# Substitutions in a minibinder against an HxlR-type helix-turn-helix protein

The starting design was a 67-residue minibinder with an N-terminal loop and two helices, modelled against an HTH hxlR-type domain-containing protein from Mycobacteriales.

Target sequence: MQAGAYIDSVSESSTLAYDVFAKKCPSRQVFEHVTGKWGALVLGTLGTGPQRFGEIRAQVEGISDRMLTQTLRTLCDDGLAVRATASPAHPDYQLTDAGQVVAVAVRTLIAAVEAAMERGAGG

Starting design: QSIFDRKFTEEQLKEIERLAKEKAPKAVEEAYKKHPGLSERERKRVYEMGKETLEKLIETLKRNNNQ

The binder's loop laid Ile3, Phe4 and Phe8 on a surface that included target Leu109, Val113 and Met117. Its first helix met the target around Ala112 and Ala116, and its second crossed target Phe31, Val101 and Ala105.

All structures, and all judgments of whether binding rose, fell or held, came from computation rather than measurement. Each variant was compared with the parent sequence, the best design up to that point.

## Isoleucine in place of Glu42

Binder Glu42, in the second helix, had no steady contact with the target. Isoleucine there was predicted to be equivalent to the parent sequence. It reached target Tyr18, but that contact brought no evident benefit, and it was not kept.

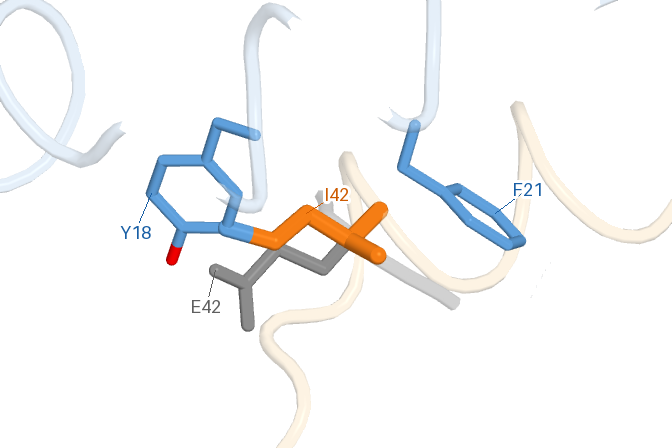
Isoleucine (orange) in place of binder Glu42 (gray), with target Tyr18 and Phe21 (blue). Here and below, any dashes link polar atoms that lie close in one sampled model; only those that persist from model to model count as bonds in the text.

## Isoleucine in place of Leu57

Binder Leu57, further along that helix, rested against target Phe31, Ala105 and Val106. In the isoleucine mutant, predicted binding was greatly diminished. The complex could not be modelled with confidence, leaving the new contacts unknown. Isoleucine branches next to the backbone, a shape that may have fitted poorly here.

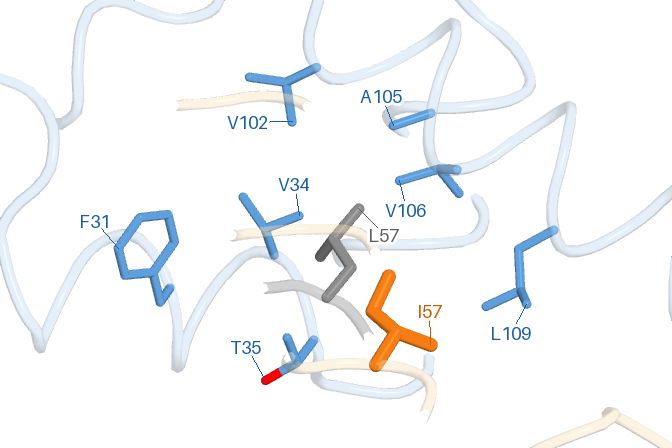
Isoleucine in place of binder Leu57, with target Phe31, Ala105, Val106 and Leu109.

## Lysine in place of Ile3

Binder Ile3 lay on target Leu109, Ile110 and Val113. Introduced into this binder, lysine was a neutral change for predicted binding and was not retained. It formed a salt bridge with target Glu114, while binder Ser2 and Phe4 found additional contacts. These gains may have offset the lost hydrophobic packing.

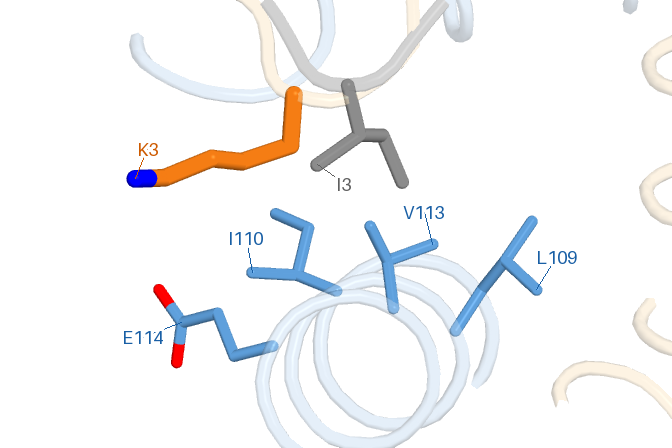
Lysine in place of binder Ile3, with target Leu109, Ile110, Val113 and Glu114.

## Alanine in place of Gly50

Binder Gly50, in the second helix, only grazed target Val101 and Ala105. Against the parent sequence, the alanine variant was computed to bind more strongly, and it became the new parent.

The methyl group made only light contact with target Val102 and Ala105, but the binder shifted. Its Phe4 gained target Lys37 and Leu41, its Ala31 gained target Val101, and its Leu19 left target Ala115 and Ala116. The benefit may have come from this reseating, or from alanine's greater preference for a helix.

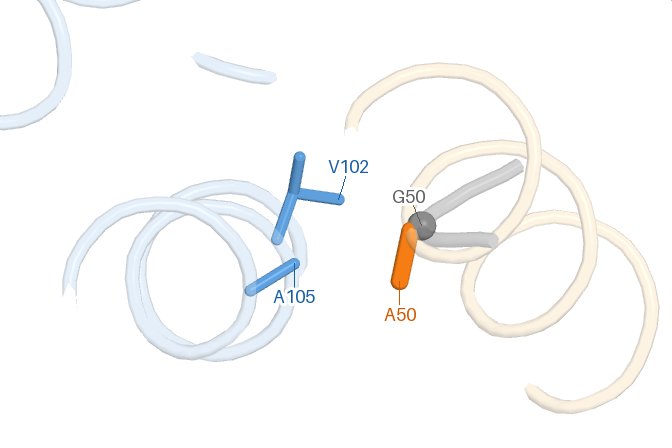
Alanine in place of binder Gly50, with target Val102 and Ala105 and the old binder overlaid on the new pose.

## Phenylalanine in place of Met49

The adjacent binder residue, Met49, touched target Phe31 and Leu80. With phenylalanine, predicted binding was enhanced, and the substitution was carried forward.

The ring sat among target Phe21, Val30, Phe31, Val34 and Val102, and the backbone of binder Gly37 gained a hydrogen bond to target Asp97. A broad, rigid ring probably filled this aromatic and aliphatic hollow better than a flexible methionine.

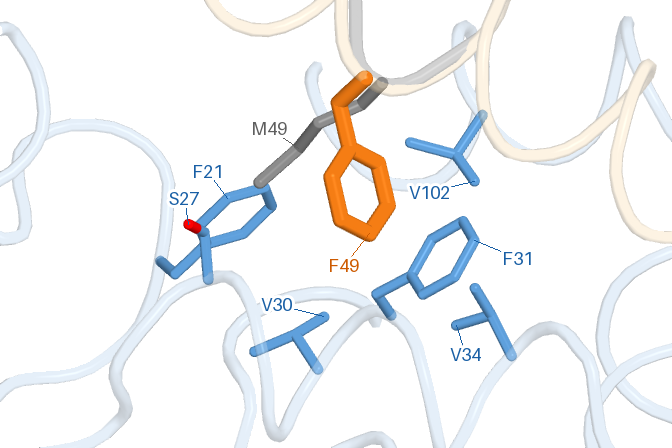
Phenylalanine in place of binder Met49, with target Phe21, Val30, Phe31, Val34 and Val102 and the old binder overlaid on the new pose.

## Isoleucine in place of Ala27

Binder Ala27, in the first helix, brushed target Val104 and Thr108. Isoleucine was a setback for predicted binding and was dropped. It packed against both residues and target Ala105, but the binder moved: its Gln1 lost a backbone hydrogen bond to target Glu61, and its Phe4 traded target Ala40 and Leu41 for Thr35 and Leu109. The added bulk seemed to improve local contact at the expense of the overall fit.

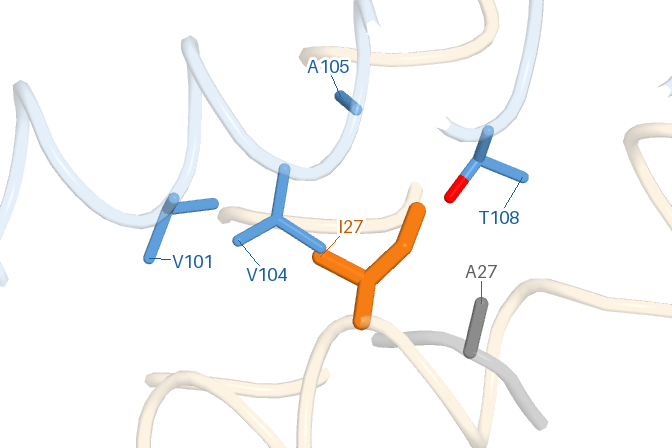
Isoleucine in place of binder Ala27, with target Val104, Ala105 and Thr108.

## Glutamine in place of Leu54

Binder Leu54, in the second helix, lay against target Ala105 and Leu109. The glutamine variant was predicted to bind far more weakly than the parent sequence. Its amide formed a hydrogen bond to the backbone of target Ala105, apparently poor compensation for losing hydrophobic packing on a nonpolar surface.

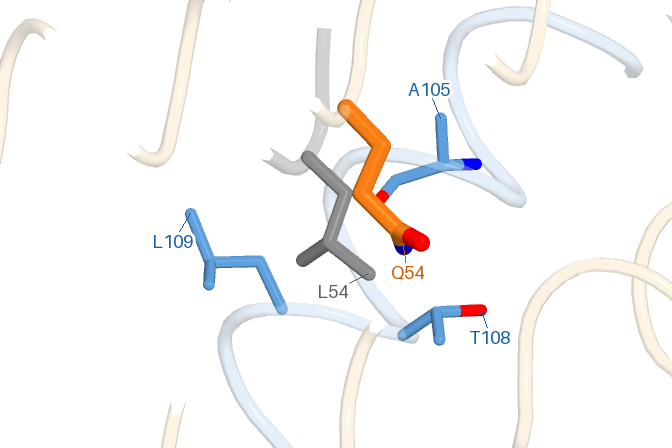
Glutamine in place of binder Leu54, with target Ala105, Thr108 and Leu109.

## Valine in place of His35

Binder His35, in the loop between the helices, contacted target Asp97 and Gln100. In the valine mutant, modelled binding fell sharply. Valine touched the same residues, so the contacts did not explain the loss. Histidine may have better suited these polar neighbours or the shape of the loop.

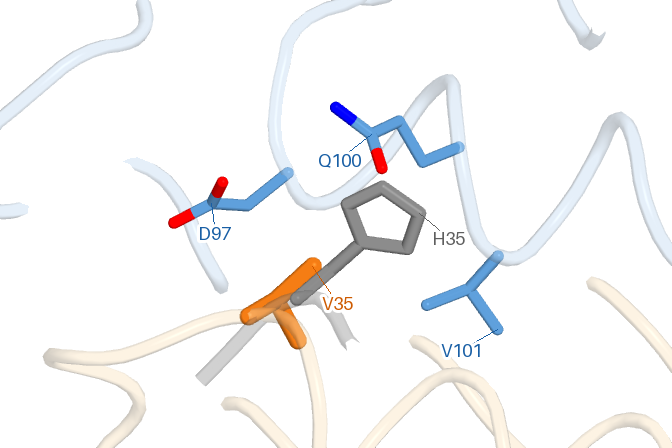
Valine in place of binder His35, with target Asp97, Gln100 and Val101.

## Valine in place of Lys44

Binder Lys44, in the second helix, made no lasting contact with the target. Valine there was a major setback for predicted binding. It made no steady contact either, yet the pose shifted and the binder's N-terminal loop lost its hold on target Glu61 and Leu41, along with its salt bridge to Lys37. The effect was presumably indirect, perhaps reflecting valine's poorer fit in a helix.

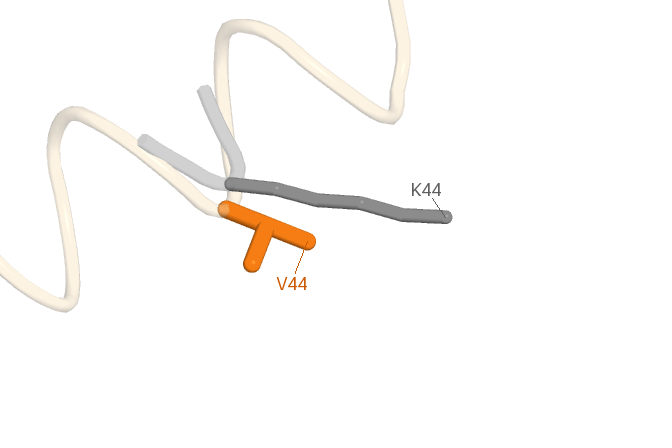
Valine in place of binder Lys44, with the old binder overlaid on the new pose and no target residue near enough to draw.

## Methionine in place of Phe4

Binder Phe4 covered target Lys37, Ala40 and Leu41. Relative to the parent sequence, methionine gave much weaker predicted binding. It kept only target Lys37, and binder Ile3 lost target Leu109. Despite new contacts along the binder's second helix, the ring's breadth appeared necessary to seat the loop.

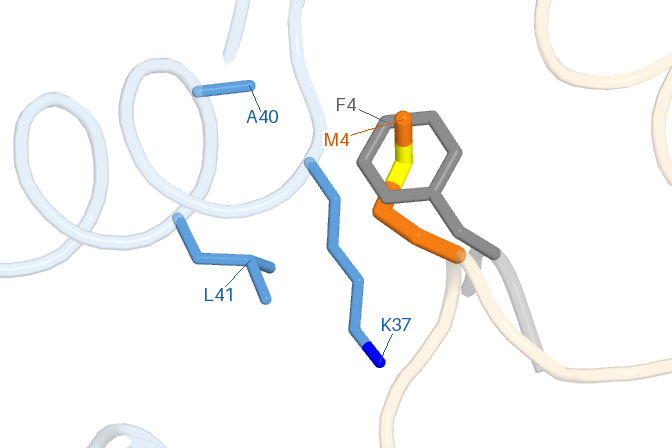
Methionine in place of binder Phe4, with target Lys37, Ala40 and Leu41.

## Leucine in place of Val46

Binder Val46, in the second helix, nestled against target Val20, Ala98 and Val101. With leucine, computed binding was greatly diminished. The longer side chain merely skimmed target Val101, and the binder shifted, losing loop contacts with target Glu61, Ala40 and Leu41. The site probably lacked room for an extra carbon.

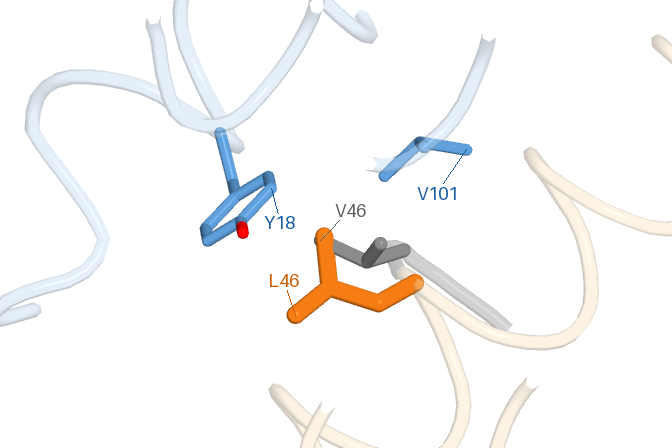
Leucine in place of binder Val46, with target Tyr18 and Val101 and the old binder overlaid on the new pose.

## Threonine in place of Ile58

Binder Ile58, late in the second helix, had only marginal contact with target Leu109. Threonine was a severe setback for predicted binding. That marginal contact remained, but binder Ala20, Gly37 and Leu38 lost their respective contacts with target Leu109, Asp97 and Ala98. Such scattered losses suggested that isoleucine supported the binder's own fold.

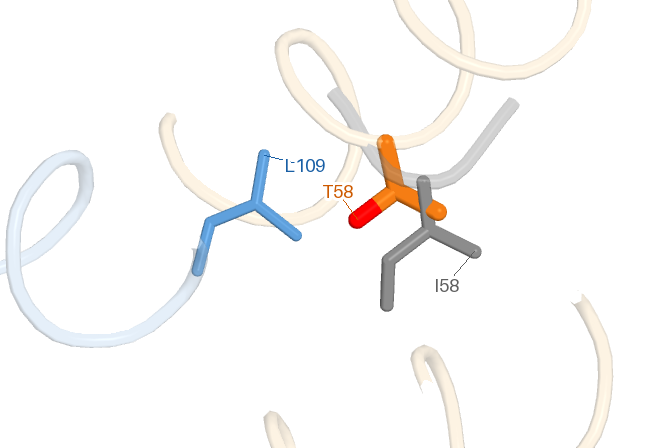
Threonine in place of binder Ile58, with target Leu109.

## Methionine in place of Ala24

Binder Ala24, in the first helix, just reached target Thr108. The methionine variant was predicted to bind more strongly than the parent sequence and replaced it. Methionine lay across target Val104 and Ala105, although binder Ala31 lost target Val101. The longer side chain likely covered a nonpolar patch beyond alanine's reach.

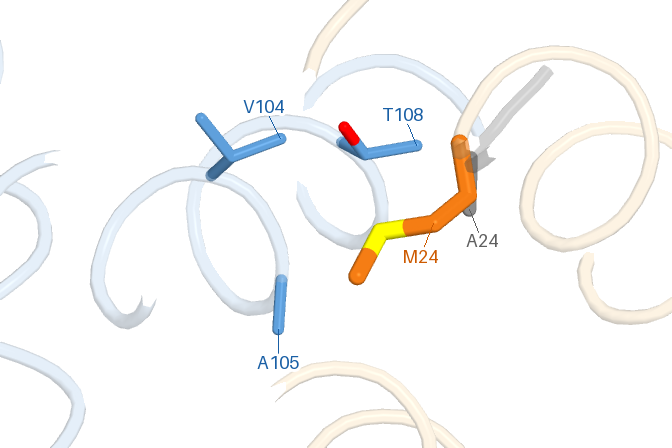
Methionine in place of binder Ala24, with target Val104, Ala105 and Thr108.

## Tyrosine in place of Met24

The binder's new Met24 spanned target Val104 and Ala105. In the tyrosine mutant, predicted binding was preserved, and methionine stayed. The ring packed on target Val104 alone, suggesting that reaching this residue mattered more than the exact shape of the side chain.

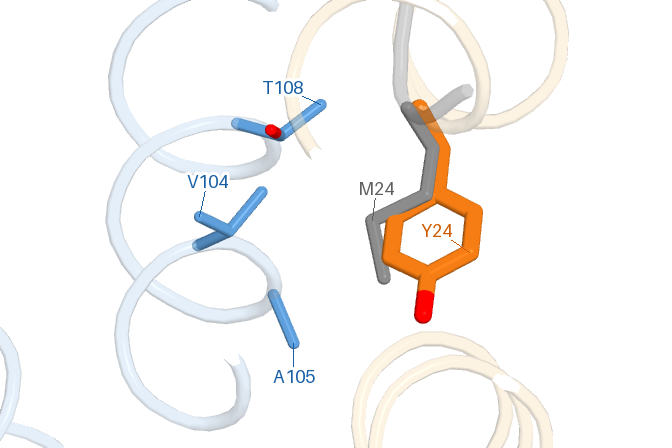
Tyrosine in place of binder Met24, with target Val104, Ala105 and Thr108.

## Alanine in place of Thr53

Binder Thr53, in the second helix, sat against target Thr35 and Ala105. Alanine was a neutral change for modelled binding and was not adopted. It lightly touched target Phe31, Val34 and Thr35, while binder Glu52 gained Phe31. Threonine's packing seemed dispensable, or was perhaps balanced by alanine's helix preference.

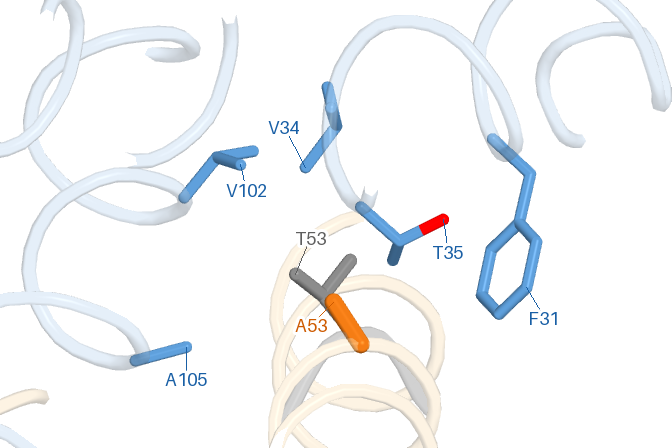
Alanine in place of binder Thr53, with target Phe31, Val34, Thr35 and Ala105.

## Aspartate in place of Ala20

Binder Ala20, in the first helix, packed against target Leu109. The aspartate variant was far weaker than the parent sequence in predicted binding. It still met that leucine, but binder Ile3 no longer did, and binder Met24 lost target Val104. Pressing a carboxylate against a hydrophobic side chain was probably costly, since it gave up water without gaining a polar partner.

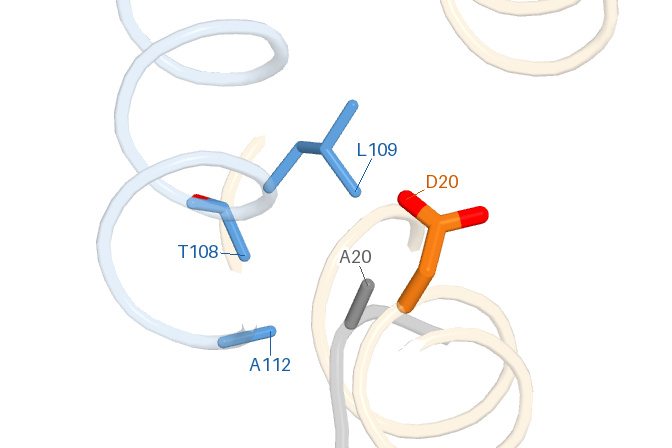
Aspartate in place of binder Ala20, with target Thr108, Leu109 and Ala112.

## Glutamate in place of Asp5

Binder Asp5, in the N-terminal loop, formed a salt bridge with target Lys37. With glutamate, predicted binding held steady, and the parent sequence was kept. The salt bridge survived, presumably because the flexible lysine accommodated either length of acid.

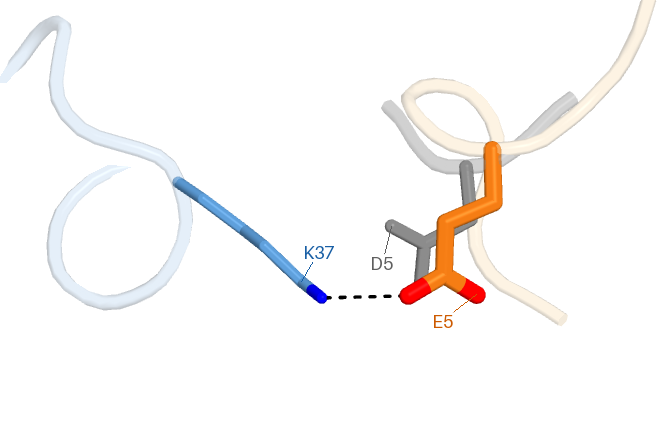
Glutamate in place of binder Asp5, with target Lys37.

## Valine in place of Leu57

In the parent sequence, binder Leu57 now contacted target Thr35, Val106 and Leu109. Valine was a large setback for predicted binding. It retained only target Leu109, and the binder shifted, losing several N-terminal loop contacts. Together with the isoleucine result, this suggested that the site needed leucine's shape, which branches further from the backbone.

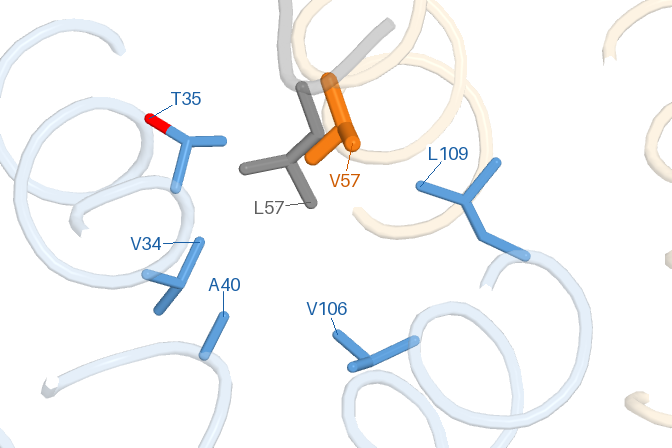
Valine in place of binder Leu57, with target Thr35, Val106 and Leu109.

## Isoleucine in place of Val46

Binder Val46 now rested on target Phe21, Ala98 and Val101. Compared with the parent sequence, the isoleucine variant was computed to bind far more weakly. It kept only target Phe21, and binder Gly37 and Leu38 lost target Asp97 and Ala98. As with leucine, one more carbon seemed too much, even with valine's branching retained.

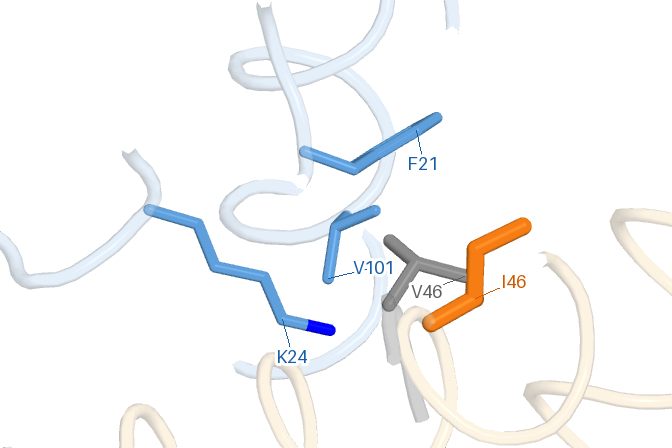
Isoleucine in place of binder Val46, with target Phe21, Lys24 and Val101 and the old binder overlaid on the new pose.

## The final design and the target's preferences

The best design carried alanine in place of Gly50, phenylalanine in place of Met49 and methionine in place of Ala24. Its interface was modelled with confidence, and its predicted binding was far stronger than that of the starting design.

Final design: QSIFDRKFTEEQLKEIERLAKEKMPKAVEEAYKKHPGLSERERKRVYEFAKETLEKLIETLKRNNNQ

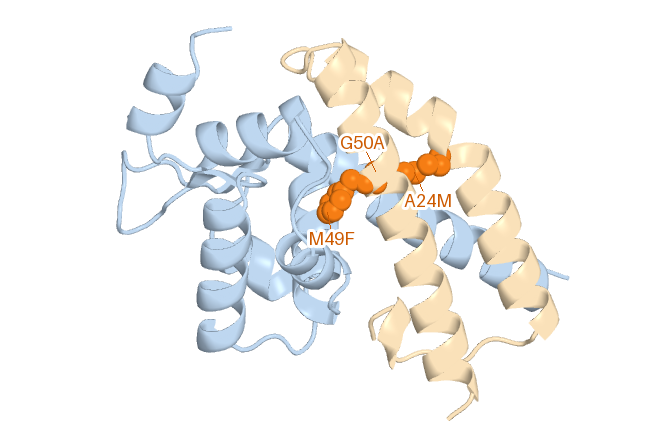
The final complex, with the target in pale blue, the binder in pale orange and the side chains that differ from the start as orange spheres.

The predictions favored closely fitted hydrophobic side chains on the binder's second helix: phenylalanine at 49 in the hollow around target Phe21 and Phe31, valine at 46 against target Ala98 and Val101, alanine at 50, and leucines at 54 and 57 on the target's Ala105 to Leu109 stretch. On the first helix, they favored methionine or tyrosine at 24 to reach target Val104, with alanines at 20 and 27. In the loops, they favored Phe4 over target Ala40 and Leu41, and His35 beside target Asp97 and Gln100. Either acid at binder position 5 paired with target Lys37, and positions 3, 42 and 53 tolerated the substitutions tried.

The predictions disfavored extra bulk at binder positions 27 and 46, branching next to the backbone at 57, and polar or charged groups at 20 and 54, facing target Leu109. They also argued for keeping binder Lys44 and Ile58, which hardly touched the target but may have held the binder in shape.